Scientist: The target is a bacterial DUF3224 domain-containing protein, possibly just one domain of it, and the binder is a nanobody.

Target: MNPIAKGHFDIQLEPQTLSGVAESTGLGRLSLNKTYHGDLQATSQGEMLSFRSSTQGSAGYVAMEKVSGTLHGRSGTFVLQHSATMTRGAPAQSIDVVPDSGTDALSGISGSLIITIADGKHFYAFDYALPEARDGAHG

Starting nanobody: EVQLVESGGGLVQTGDSLRLSCAASGSISGILAEAWFRQAPGKQRELVARVFVMDIITYADFAKVRFTISRDTAKQTVYLQMSSLRPEDTAVYYCAVYKRGKEYWGQGTQVTVSS

The two are predicted to dock like this:
Amino acid sequence: MNPIAKGHFDIQLEPQTLSGVAESTGLGRLSLNKTYHGDLQATSQGEMLSFRSSTQGSAGYVAMEKVSGTLHGRSGTFVLQHSATMTRGAPAQSIDVVPDSGTDALSGISGSLIITIADGKHFYAFDYALPEARDGAHG
Amino acid sequence: EVQLVESGGGLVQTGDSLRLSCAASGSISGILAEAWFRQAPGKQRELVARVFVMDIITYADFAKVRFTISRDTAKQTVYLQMSSLRPEDTAVYYCAVYKRGKEYWGQGTQVTVSS
Repeated sequence: MNPIAKGHFDIQLEPQTLSGVAESTGLGRLSLNKTYHGDLQATSQGEMLSFRSSTQGSAGYVAMEKVSGTLHGRSGTFVLQHSATMTRGAPAQSIDVVPDSGTDALSGISGSLIITIADGKHFYAFDYALPEARDGAHG
Repeated sequence: EVQLVESGGGLVQTGDSLRLSCAASGSISGILAEAWFRQAPGKQRELVARVFVMDIITYADFAKVRFTISRDTAKQTVYLQMSSLRPEDTAVYYCAVYKRGKEYWGQGTQVTVSS
């Protein structure tokens, strides 16, 4: 029913200095830069906070990224928020459009994105919705 | 404190495969990423691949098709599987760990790919 945009992305993560209050926590802070390919042709910039526990295969991250580009031919921006965990190797993720973050032709966008890693490549499936398109655009 | 020991380097022929290992000892809590870097004679050290928390992986462009980074959590070991090796892959390969804003490095393992 909702359209699904598919493709892959390249990502660059760079460690950043934590705020002073967080220096001794063991948290990680990363800048993120992505290039999305496929049905979503866009770039994004954002921030990630992460933690790796002493139990092997257990970790978590949260992130925000502002995506700018073209989604199935519609241009605009929107923000994705991430919350993801791994529990002794078992992943769980929630990546959602921040409410009312869409602009231009993507105004009103909502949805959820799934990342799958295969052979070192990052694939996405973005299940999104836009407000009902009305015939004869309203200006 | 983290200590890193690389192994698996050696002399191989063009087209061969080779698997590098990096064993980490010490506390893994707070490790942000594990990485492989390489340094060819007369060149600067360059990233090959990096694995972050949640198994998020990044590769340098030259490595995307032919190299695979992986992690064995039970052994606290990070691997670099290299295939279709070329003479230009000849370098010292270094394991690195990012923890608490600092980089920890192994001593490196030599990979030599002959024609």

Where is the site?

Colleague: On several target strands and their adjoining loops, faced mainly by the nanobody's CDR1 and CDR2. Numbering is sequential along each chain, not an antibody scheme. All structures and binding changes here are computed, not measured. Each design makes replacements in the reference, the best nanobody so far.

Scientist: In CDR2, F52 lies against target L13 and L30, and V53 against target S50 and A59. Does F52V/V53I weaken the hold?

Colleague: Yes, the predicted hold is reduced. The model finds no reliable placement for the binder, so contacts cannot explain the loss.

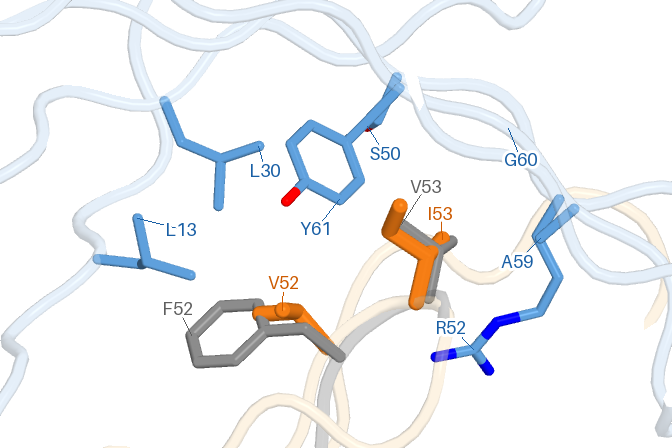
F52V/V53I near target L13, L30, S50 and A59, with old side chains gray, new ones orange and target residues blue. The close-ups each come from a single predicted structure, whose polar contacts are dashed; the text goes by what most predictions agree on, which may be fewer bonds.

Scientist: Is F52L alone, at those same target leucines, a better binder than the reference?

Colleague: No, they are predicted to be on par. Leucine keeps both contacts and adds a backbone hydrogen bond to target R52, so an aromatic ring seems dispensable.

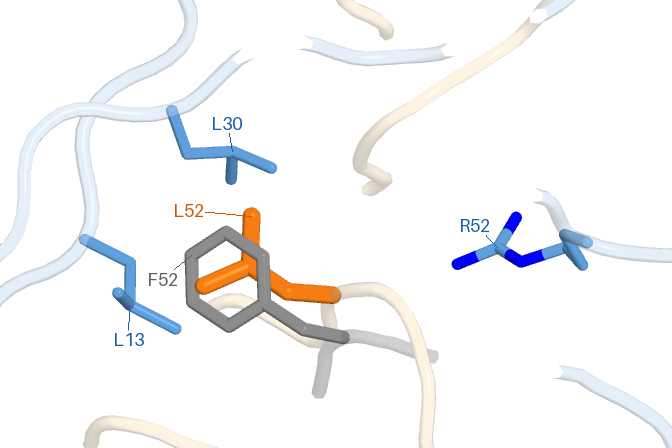
F52L with target L13, L30 and R52.

Scientist: CDR2's I57 makes a backbone hydrogen bond to target H122. Is I57M beneficial, detrimental or neutral?

Colleague: Beneficial in the prediction, and it becomes the reference. Methionine keeps that bond and reaches target G120, perhaps because an unbranched chain settles more easily against the loop.

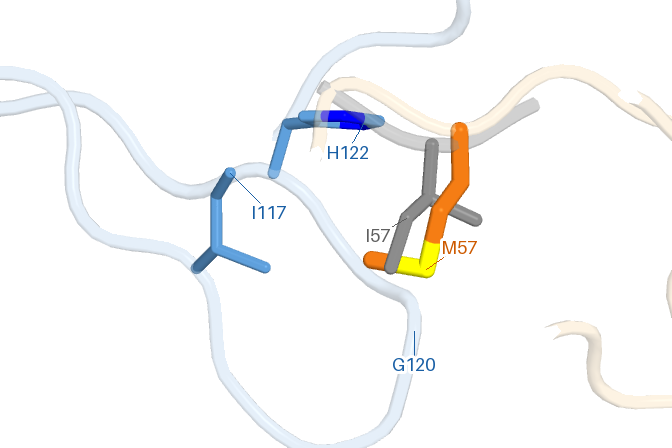
I57M with target I117, G120 and H122.

Scientist: With M57 on target G120 and H122, what does M57N do to affinity?

Colleague: It leaves predicted affinity about unchanged, so methionine stays. Asparagine keeps both contacts, suggesting that this position need not be hydrophobic.

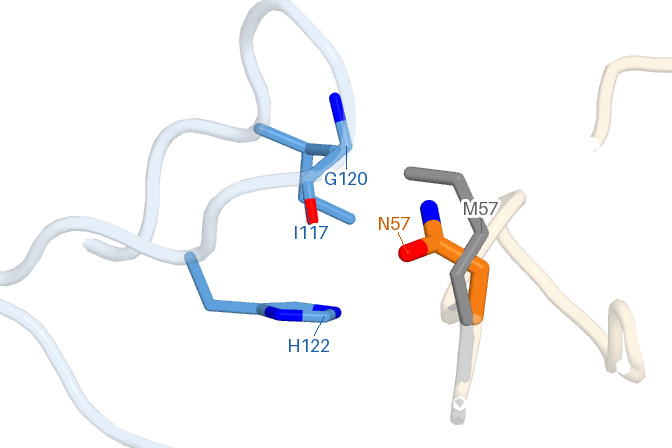
M57N with target I117, G120 and H122.

Scientist: CDR1's I31 rests on target R52, and binder F52 on the two leucines. Should I31F/F52L keep, gain or lose binding?

Colleague: It is expected to lose binding. The binder shifts, F31 only grazes target R52, and binder G30 loses its backbone hydrogen bond to that arginine. Since F52L was tolerated earlier, the bulky F31 is the likelier cause.

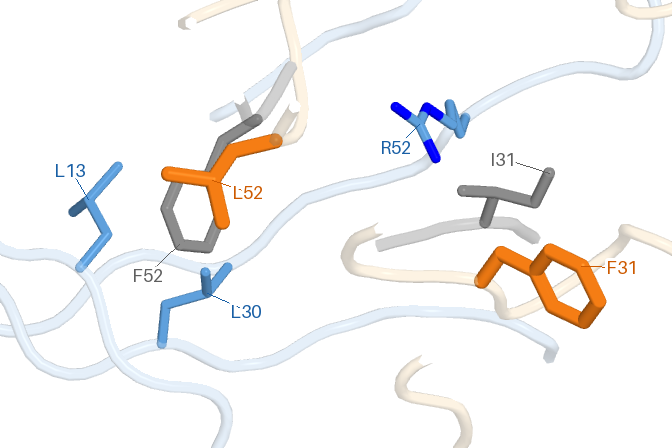
I31F/F52L with target L13, L30 and R52.

Scientist: CDR1's S29 touches target S54, while CDR3's Y98 has no consistent partner in this reference. What does S29Y/Y98R do to the interaction?

Colleague: It tightens the modelled interaction, and both replacements are kept. Y29 spreads across target F51, S53 and S54, and R98 meets target P15. The ring's broader coverage may help, though the pair shares the credit.

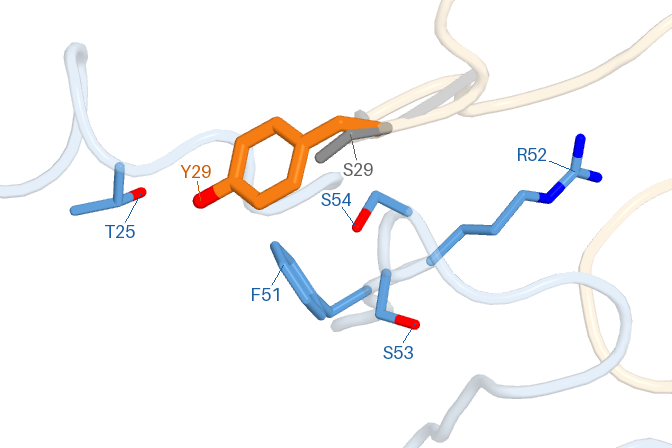
S29Y with target F51, S53 and S54.

Scientist: CDR2's R50 now forms a salt bridge with target E14, and M57 lies on target G120 and H122. Does R50H/M57Y reduce the hold?

Colleague: Yes, the computed hold weakens. Y57 keeps the backbone bond and reaches target I117, but H50 has no lasting contact. Shorter and mostly uncharged, histidine is probably a poor substitute opposite the glutamate.

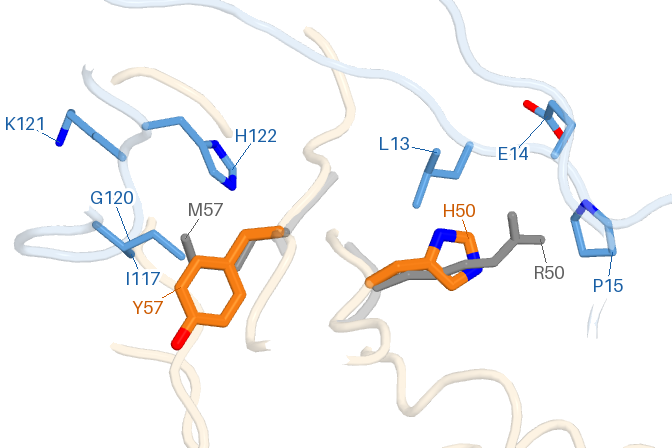
R50H/M57Y with target E14, I117, G120 and H122.

Scientist: Binder F52 covers target L13 and L30, and CDR3's R100 brushes target E23 and S24. Is F52M/R100Y the better binder?

Colleague: No, it is predicted to be far poorer. Both new side chains add contacts, M52 with target P15 and Y100 with the loop around target G26. However, binder G30 loses its backbone bond, so the cost may lie in displacing CDR1.

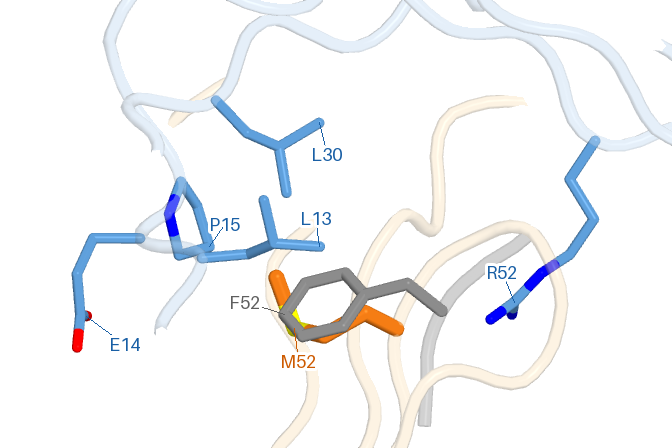
F52M with target L13, P15 and L30.

Scientist: CDR1's L32 sits against target P15, G28 and L30, and CDR2's I56 against target I11 and Y61. How would you label L32Q/I56T?

Colleague: Strongly detrimental in the model, with no dependable binding arrangement. Making two hydrophobic contacts polar is a plausible cause, but their effects cannot be separated.

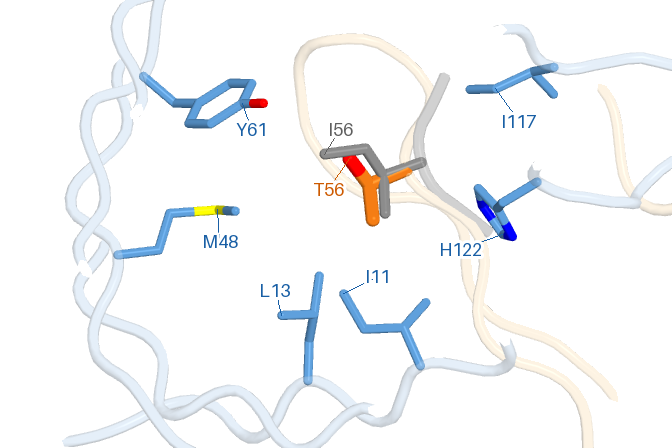
I56T with target I11, M48 and Y61.

Scientist: CDR1's I28 touches target R52 and S54, and CDR2's Y59 makes a backbone hydrogen bond to target Q12. What does I28K/Y59K do to affinity?

Colleague: It lowers predicted affinity. K59 keeps that bond, but K28 hardly meets the target, and binder Y29 loses target S53 and S54. A positive charge beside target R52 may be unwelcome.

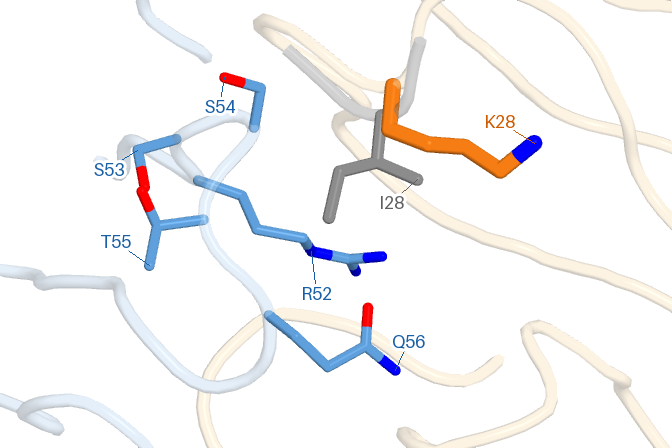
I28K with target R52, S53 and S54.

Scientist: Binder R98 leans on target P15. Is R98V expected to keep, gain or lose binding?

Colleague: It is likely to keep it, and the reference stands. Valine loses the proline contact at no clear cost, hinting that Y29 supplied most of the earlier paired gain.

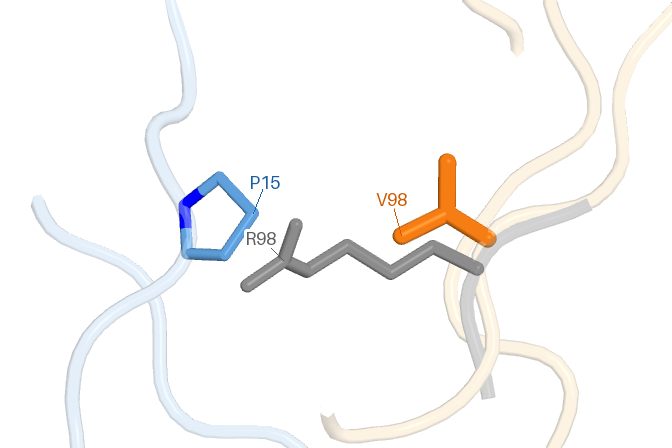
R98V with target P15.

Scientist: Binder I56 contacts target I11 and Y61. What does I56H do to the interaction?

Colleague: It loosens the predicted interaction. Histidine hydrogen-bonds to target Y61 and H122, but the I11 contact goes, as does binder R50's salt bridge. Polar bonds apparently do not make up for lost packing in this largely hydrophobic patch.

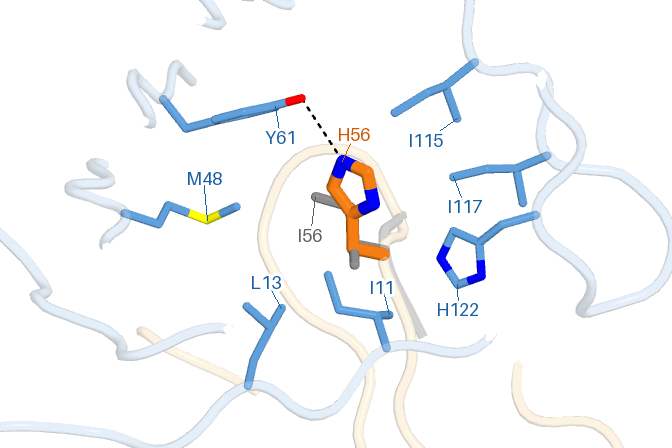
I56H with target I11, Y61 and H122.

Scientist: CDR1's E34 forms a salt bridge with target R52, and binder R100 skims target E23 and S24. Does E34Q/R100I weaken the hold?

Colleague: Yes, the modelled hold is reduced. Q34 still hydrogen-bonds to the arginine, and I100 meets target L18 and G28. Losing the charge pair may be responsible, though position 100 could contribute.

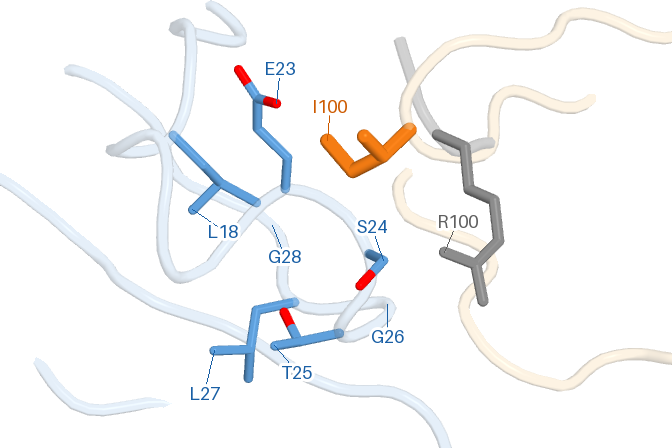
R100I with target L18, E23, S24 and G28.

Scientist: Binder Y29 covers target F51, S53 and S54, and CDR2's M54 lies on target Y61, A84, T85 and M86. Does Y29I/M54Q bind better than the reference?

Colleague: No, predicted binding is much poorer. I29 retains only S54, and binder G30's backbone bond and R50's salt bridge disappear. Q54 keeps methionine's partners and adds hydrogen bonds to the target backbone. Both losing the ring and burying an amide could be costly.

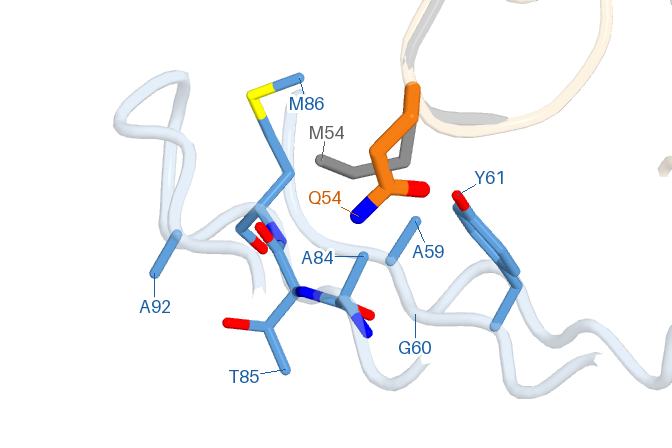
M54Q with target Y61, A84, T85 and M86.

Scientist: Binder E34 pairs with target R52, and binder M57 rests on target G120 and H122. Which label fits E34L/M57R?

Colleague: Detrimental, by prediction. R57 keeps the backbone bond and G120, but L34 scarcely reaches the arginine. Both designs that remove this glutamate fare worse, suggesting its charge matters, although neither isolates it.

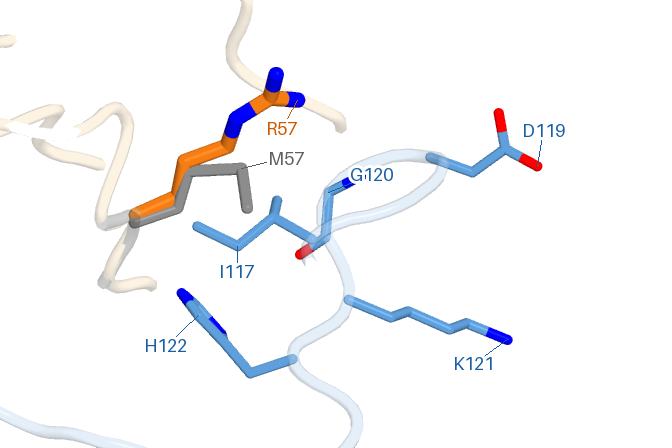
M57R with target G120, K121 and H122.

Scientist: CDR1's A33 has no regular target contact, and binder I56 touches target I11 and Y61. What does A33F/I56Y do to affinity?

Colleague: It raises predicted affinity, making this the reference. F33 merely brushes target P15, whereas Y56 contacts target F9, M48, Y61, I115 and H122 and hydrogen-bonds to Y61. Tyrosine probably fills the hydrophobic patch better than isoleucine or histidine, though F33 may contribute.

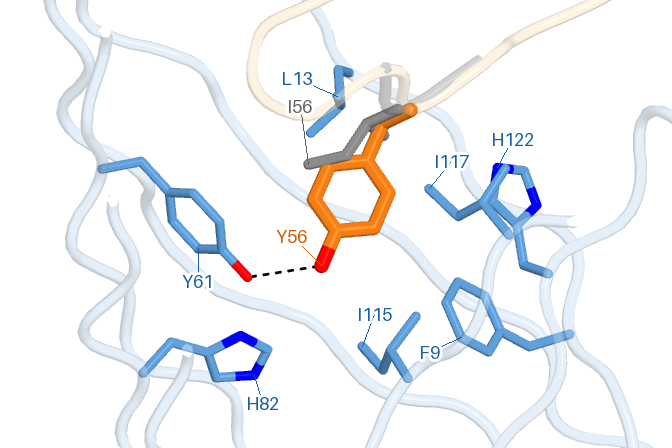
I56Y with target F9, Y61, I115 and H122.

Scientist: CDR3's K99 makes no persistent target contact. Should K99Y keep, gain or lose binding?

Colleague: It is expected to lose binding. Tyrosine finds no partner either, while binder I28 and Y29 lose contact with target S54. Local contacts do not explain this.

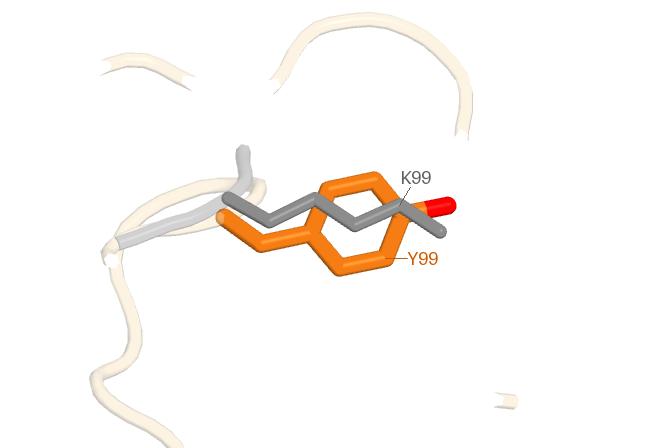
K99Y, with no target residue close enough to draw.

Scientist: Which design is best overall?

Colleague: The one carrying S29Y/A33F/I56Y/I57M/Y98R. It is predicted to bind far better than the starting nanobody, with a confidently modelled interface.

Final nanobody: EVQLVESGGGLVQTGDSLRLSCAASGSIYGILFEAWFRQAPGKQRELVARVFVMDYMTYADFAKVRFTISRDTAKQTVYLQMSSLRPEDTAVYYCAVRKRGKEYWGQGTQVTVSS

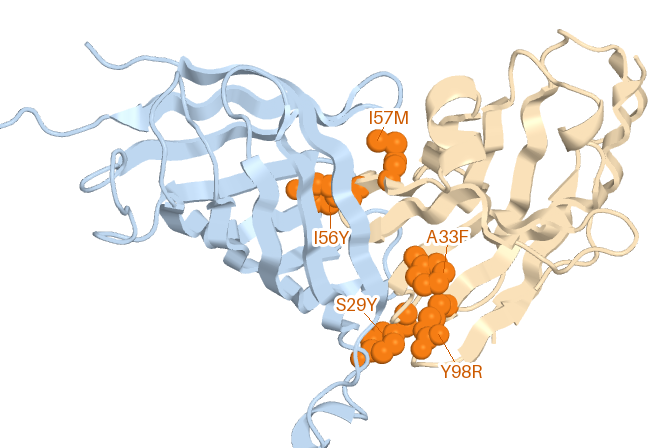
The final complex, with the target pale blue, the binder pale orange and side chains that differ from the start as orange spheres.

Scientist: So what does this target want from a binder?

Colleague: The predictions favor an interface carried by CDR1 and CDR2, with tyrosine at binder position 29 over target F51 and S54, and another at 56 in the patch around target Y61. They favor hydrophobic side chains at 28, 31, 32, 52 and 54, with phenylalanine or leucine at 52. Binder E34 and R50 supply opposite charges for target R52 and E14, while binder G30 and position 57 anchor backbone hydrogen bonds. Methionine or asparagine suits 57, and arginine or valine suits 98.

They disfavor removing those charge pairs, adding bulk at 31, placing lysine at 28, putting small polar residues at 56, or swapping K99 for tyrosine. Much of this rests on paired replacements, so individual assignments are tentative. Extra contacts are no guarantee of a predicted gain, especially when CDR1 loses its backbone bond to target R52.